User: A phenylalanine on one of the target's helices lies among the loops of a nanobody. The target is a SUF system Fe-S cluster assembly regulator from Gammaproteobacteria.

Target sequence: MLKISKLLDYGLLVVVTIAQNDSNPYSAAKIAEFTGLNIPTVRKLLNQLSLANIVTSKRGIEGGYTLVSDSRDITVLDIVKCVEKDVNLTECCDLQKKCSLGNCMVSGYWKVLNSQLLSLLSKTSIYDIVNNKDKS

Starting nanobody: EVQLVESGGGLVQTGDSLRLSCAASGSTIYINPMAWFRQAPGKQRELVARVTYLGVIDYADFAKVRFTISRDTAKQTVYLQMSSLRPEDTAVYYCAVDTPRGDYWGQGTQVTVSS

Computed backbone of the complex, before any changes:
């Protein structure tokens, strides 16, 4: 079964919080207060998101975080890749690693499912989450 | 267009318990903090309790012992269980959703505690 880490959940929560505020950016401390996350966790996630060019900080008296791109252009897959480095269902789905079983008929099936998972994650934007009117 | 509908208010006697409910509808509110506030006649509106999406709770000092906030994310509902009610708890109780652009408020439900 696909295992989603707590850091992925928290990363999405942080990004969605930032995306809700387009005119008065929140500091790391305010993001922590709003989300209920502790400040060290928020700072770790903001650093990861900044290195991936998903968020940026402004300097000044009230420093805060904003999205680098329009929320329509940032996908759930972008966040997953930022936090988890990759999204693989099994070791056989990692193109950088050999399948440990040797006979890969089952491995081929997992690669197809993995590709379909990545496609689904790439179709949902941060904008969709913030402005979601459907019942997904 | 967040809509908040409070219920459960009414007239009770000192020592009674009362459970307030707030049903919320609208986009994205399930990830935002929700809170109860109250306003007694002639006083400023004050926080009673607040709960984040992750379940972190903040109580006002007067509420810590006697009141419990809880949240059912699946029903998009927040509750305030009030116990050992006193006349000084008489107020209009408001449900709120905290957003970066400002709070959304319900219309409030009256709680009256008689001696």
């Amino acid at each position: 079964m696909l295992k989603i880490s707590k850091l992925l959940d928290y990363g999405l929560l942080v990004v969605v919080t930032i995306a809700q505020n387009d005119s008065n950016p929140y500091s790391a401390a305010k993001i922590a207060e709003f989300t209920g996350l502790n400040i060290p966790t928020v700072r770790k996630l903001l650093n990861q998101l900044s290195l991936a060019n998903i968020v940026t900080s402004k300097r000044g008296i009230e420093g805060g975080y904003t999205l680098v791109s329009d929320s329509r252009d940032i996908t759930v897959l972008d966040i997953v890749k930022c936090v988890e480095k990759d999204v693989n269902l099994t070791e056989c789905c990692d193109l950088q690693k050999k399948c440990s079983l040797g006979n890969c008929m089952v491995s081929g099936y997992w690669k197809v499912l993995n590709s379909q998972l990545l496609s689904l994650l790439s179709k949902t934007s941060i904008y969709d989450i913030v402005n979601n009117k459907d019942k997904s | 267009e967040v809509q908040l509908v409070e219920s459960g208010g009414g007239l009770v006697q000192t020592g009674d318990s009362l459970r307030l409910s707030c049903a919320a509808s609208g986009s994205t509110i399930y990830i935002n903090p929700m809170a109860w506030f109250r306003q007694a006649p002639g006083k400023q509106r004050e926080l009673v309790a607040r709960v984040t999406y992750l379940g972190v709770i903040d109580y006002a000092d007067f509420a810590k012992v006697r009141f419990t906030i809880s949240r059912d994310t699946a029903k998009q509902t927040v509750y305030l269980q009030m116990s050992s009610l006193r006349p000084e708890d008489t107020a209009v109780y408001y449900c709120a959703v905290d957003t970066p652009r400002g709070d959304y408020w319900g219309q409030g439900t009256q709680v009256t505690v008689s001696s």

How do the two meet?

Model: That phenylalanine, target F34, touches binder N32 and P33 in CDR1 and D98 and P100 in CDR3, while CDR2 lies along target L13 and T35 to L37. Numbering is sequential along each chain and follows no antibody scheme. All structures and effects on binding here are computed from a model's view of the interface, and none is measured.

User: Call the best design so far the template. Binder Y53 rests against target L13. Is Y53P enhancing, neutral or detrimental for affinity?

Model: Enhancing, by prediction, so it enters the template. P53 keeps target L13 and adds T35, whose backbone now hydrogen-bonds with binder T52 and L54. Binder I31 gains target Q20, though CDR1 loses contacts with target V130 and F34. Proline may hold CDR2 in a shape that suits backbone pairing.

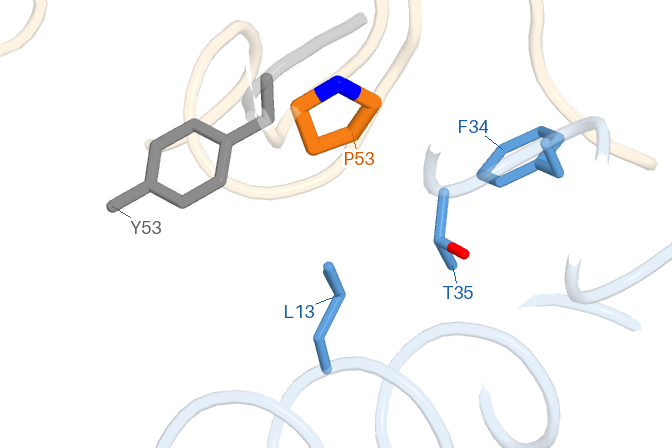
Y53P beside target L13, F34 and T35, with the old side chain gray, the new one orange and target residues blue. Only one of the repeated predictions is pictured each time, with dashes for its possible hydrogen bonds; the description keeps to bonds found in a majority of the models.

User: Binder I31 touches target V16 and Q20. What would you expect I31W to do to binding, if anything?

Model: Probably nothing, so I31 stays. The modelled tryptophan reaches target L12, L13, V16 and I129 but gives up Q20, including a backbone hydrogen bond. The extra hydrophobic contact may merely offset that loss.

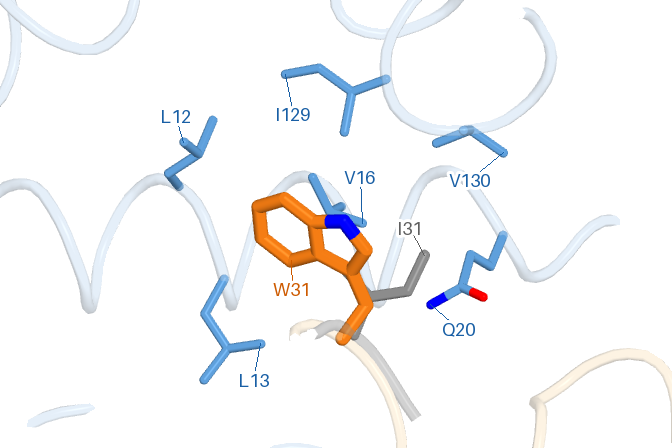
I31W with target L12, L13, V16, Q20, I129 and V130.

User: Binder L54 lies against target Y10, L13, T35 and L37. Is the L54D variant a stronger or weaker binder than the template?

Model: Much weaker, as predicted, and it has no reliable placement on the target. A likely reason is the cost of stripping water from a carboxylate beside this largely hydrophobic patch.

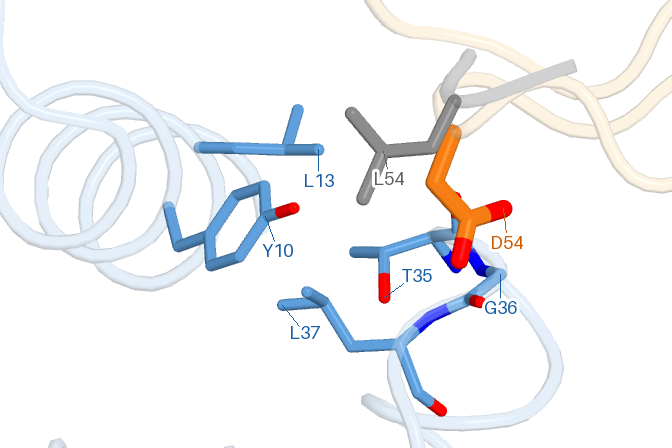
L54D laid onto the template's pose, with target Y10, L13, T35, G36 and L37.

User: Binder D98 only grazes target F34. How does the D98Y variant fare against the template?

Model: It fares worse in the prediction. Y98 still hardly reaches F34, although binder S27 gains a hydrogen bond to the backbone of target I129. The ring seems to add bulk without useful stacking, but the contacts don't explain the decline.

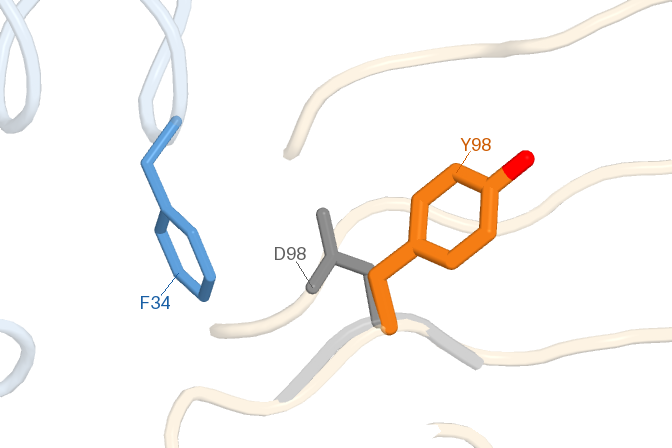
D98Y beside target F34.

User: Binder R101, in CDR3, forms a salt bridge with target D22. How would R101N change the interaction?

Model: It is predicted to strengthen it, and N101 is carried forward. The asparagine hydrogen-bonds to the backbone of target Q20 and D22 and to the D22 side chain, while binder I31 loses its packing against Q20. A short amide, able to donate and accept hydrogen bonds, apparently fits here better than a long, flexible cation.

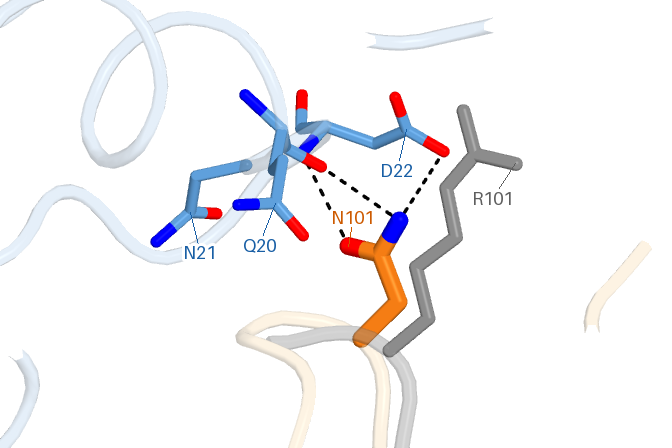
R101N with target Q20, N21 and D22.

User: Binder S27 hydrogen-bonds to target N132, binder L54 covers the patch around target L13, and binder P100 nestles among target Q20, N21, Y26 and F34. How would you classify S27Y/L54Y/P100G?

Model: Strongly detrimental to predicted affinity. Y27 and Y54 make new hydrogen bonds to target D134 and D9 respectively, but G100 scarcely meets its neighbors, and binder N101 loses its hydrogen bonds to target D22. Removing the proline may loosen CDR3, though no single edit can be blamed.

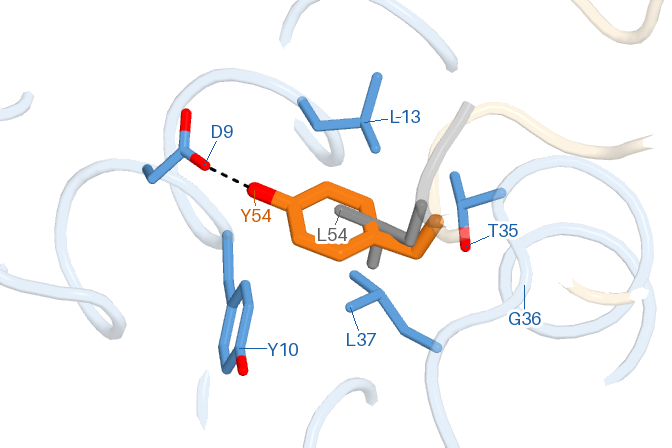
L54Y with target D9, Y10, L13, T35, G36 and L37.

User: In the current template, binder I31 touches only target V16. What do you expect from I31W now?

Model: Probably no change in binding, and the template stands. The modelled W31 again contacts target L12, L13, V16 and I129, and binder N32 regains target F34. There seems to be room for a large ring, but no reward for filling it.

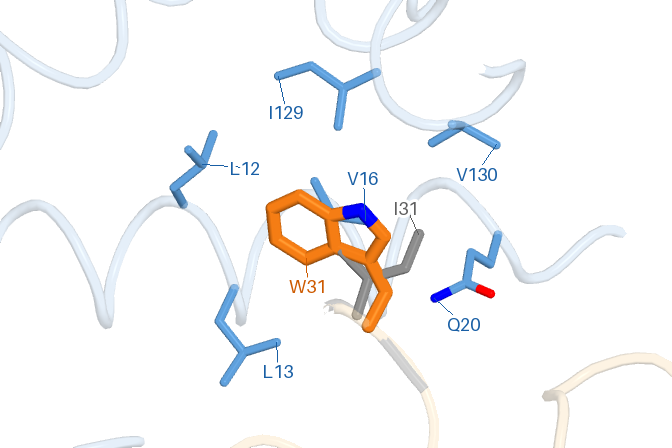
I31W in the N101 template, with target L12, L13, V16, Q20, I129 and V130.

User: Binder R50, in CDR2, just brushes target E33 and F34. Is the R50Y variant stronger or weaker?

Model: Far weaker by prediction, with no dependable bound arrangement. Arginine may offer a favorable charge near target E33, or tyrosine may fit poorly beneath the loops. Such slight contacts can't settle which.

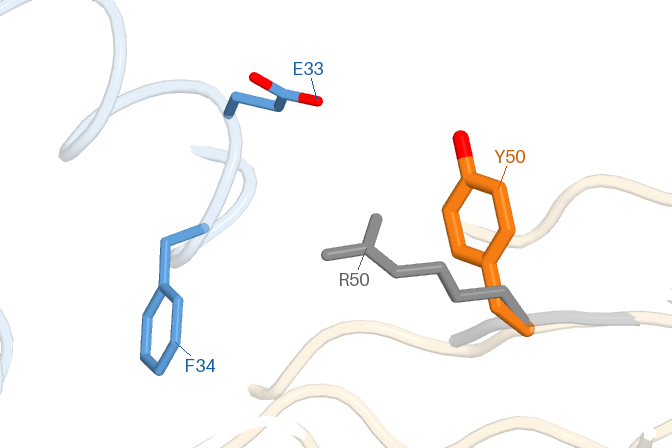
R50Y laid onto the template's pose, with target E33 and F34.

User: Binder P33 and D98 both now rest on target F34, with binder R50 at its edge. How does P33F/R50K/D98S fare?

Model: It fares much worse in the model, which cannot place it with confidence. Changing three neighbors of target F34 together may disrupt the fit around its ring, but their effects can't be separated.

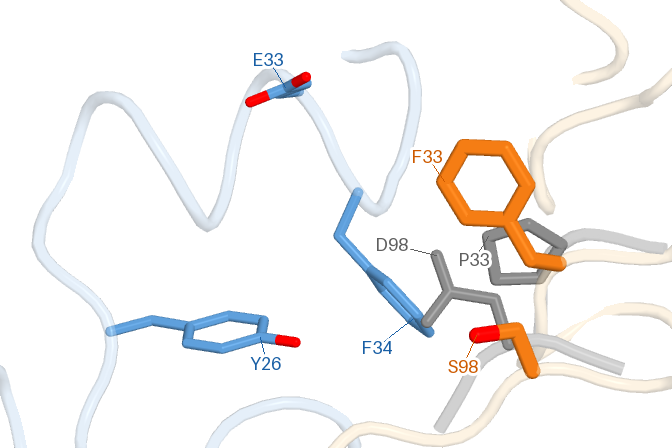
P33F and D98S with target Y26, E33 and F34.

User: Binder T28, in CDR1, has only a glancing contact with target N132. How would T28Y change the interaction?

Model: It likely wouldn't, according to the prediction, so T28 stays. Y28 finds no lasting partner. Binder N32 gains target F34, while binder S27 loses its backbone hydrogen bond to target N132. This rim position seems to tolerate bulk without using it.

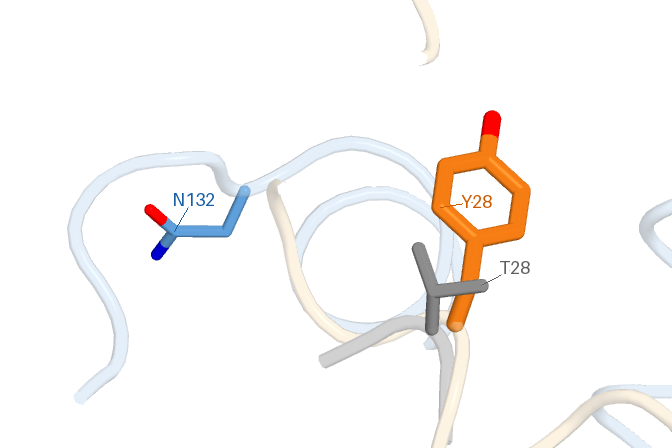
T28Y beside target N132.

User: Binder P33 sits against target F34. Is P33A alone enhancing, neutral or detrimental?

Model: Detrimental, by a large predicted margin. A33 hardly reaches F34, and packing is also lost between binder D98 and target F34 and between binder T52 and target T35. Proline probably supplies both a snug surface and a backbone shape that positions its neighbors.

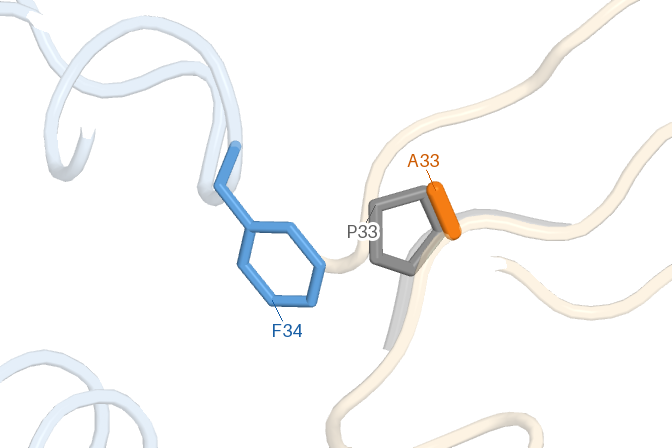
P33A beside target F34.

User: Back at binder T28, on the fringe of target N132, what would you expect T28D to do?

Model: Probably weaken binding greatly, and no trustworthy complex is predicted. Since tyrosine is tolerated, the negative charge or an effect on loop shape may be responsible. The contacts offer no explanation.

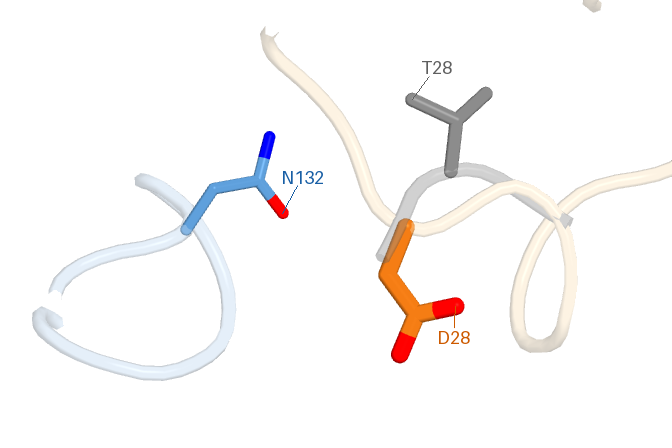
T28D laid onto the template's pose, with target N132.

User: P33W puts a larger ring where the binder's proline meets target F34. Is that variant stronger or weaker?

Model: Much weaker in the prediction, without a settled position on the target. Tryptophan may crowd the site. As alanine also does badly, the position appears to need proline's particular size and rigidity.

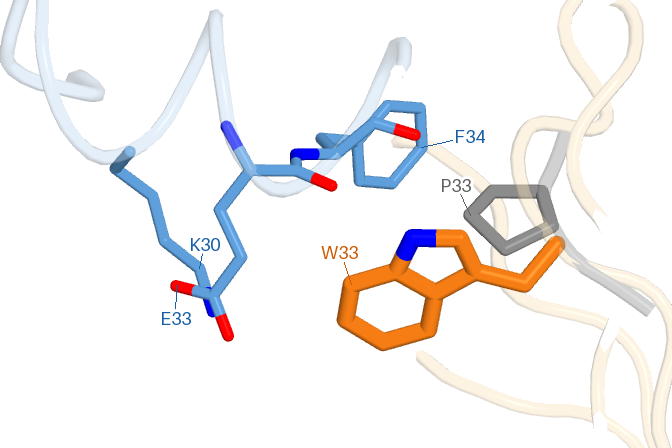
P33W laid onto the template's pose, with target K30, E33 and F34.

User: Binder P100 contacts target Q20, N21, Y26 and F34. How does the P100T variant fare?

Model: It is predicted to fare far worse. T100 trades those contacts for a hydrogen bond to target K30, and binder N101 loses its hydrogen bonds to target Q20 and D22. This echoes the variant containing P100G and suggests that proline both fills the site and aims the next residue.

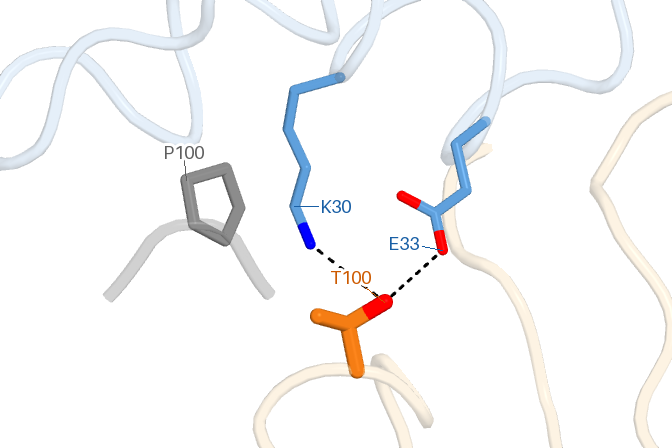
P100T with target K30 and E33, the old binder laid onto the new pose.

User: Binder I31 touches target V16, binder P53 touches target L13 and T35, and binder V56 touches target G36. How would I31V/P53Y/V56T change the interaction?

Model: It would weaken it, by prediction. V31 shifts to target L13, Y53 keeps only L13, and T56 barely reaches G36. Binder T52 and L54 lose their hydrogen bonds to the target T35 backbone. That fits a reversal of Y53P, though the other edits may contribute.

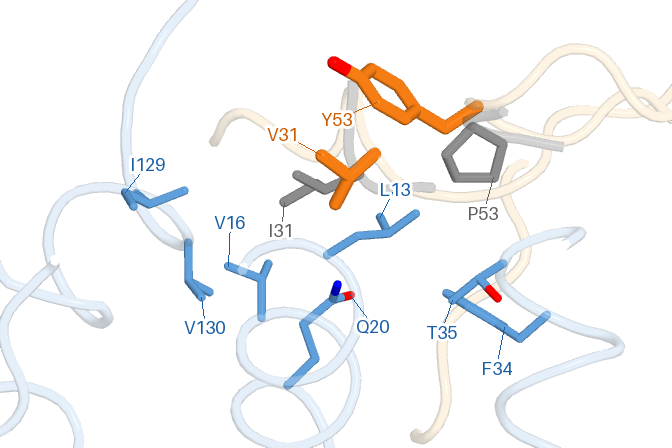
I31V and P53Y with target L13, V16, Q20, F34, T35, I129 and V130.

User: Binder L54 covers target Y10, L13, T35 and L37, binder D98 rests on target F34, and binder T99 skims target Q20, Y26 and F34. How would you classify L54A/D98E/T99S?

Model: Enhancing for predicted affinity, so all three edits join the template. A54 keeps the backbone hydrogen bond with target T35 and lies against G36 and L37. E98 and S99 only graze target F34, and binder S27 loses its backbone hydrogen bond to target N132. Leucine's bulk appears dispensable, but the contacts don't explain the gain, and no edit can take sole credit.

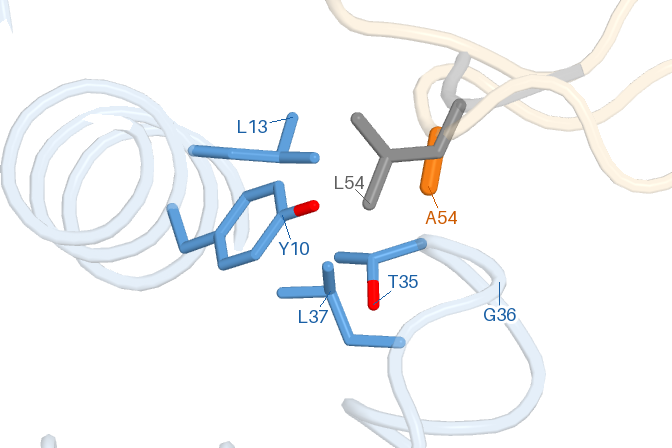
L54A with target Y10, L13, T35, G36 and L37.

User: Which design is best overall?

Model: The one carrying Y53P/L54A/D98E/T99S/R101N. It is predicted to bind far better than the starting nanobody, and its interface is modelled with confidence.

Final sequence: EVQLVESGGGLVQTGDSLRLSCAASGSTIYINPMAWFRQAPGKQRELVARVTPAGVIDYADFAKVRFTISRDTAKQTVYLQMSSLRPEDTAVYYCAVESPNGDYWGQGTQVTVSS

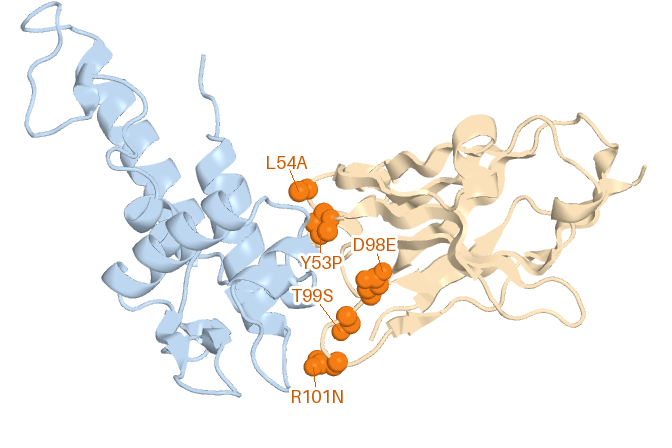
The final complex, with the target pale blue, the binder pale orange and side chains that differ from the start as orange spheres.

User: What does this target want from a binder?

Model: The predictions favor compact, rigid side chains and hydrogen bonds to the target's backbone. Binder P33 and P100 flank target F34, with P100 also meeting target Q20, N21 and Y26. Proline at binder 53 appears to help T52 and the backbone at 54 pair with target T35, while binder V56 covers target G36. At binder 101, asparagine bonded to target Q20 and D22 is preferred over an arginine salt bridge, and binder N32 adds a hydrogen bond to Q20.

Isoleucine is enough at binder 31, and alanine serves at 54, at least alongside E98 and S99. The predictions argue against replacing binder P33 or P100, against aspartate at 28 or 54, and against tyrosine at 50 or 98. No variant that adds an aromatic ring improves predicted binding, so they favor preserving loop shape over adding bulk.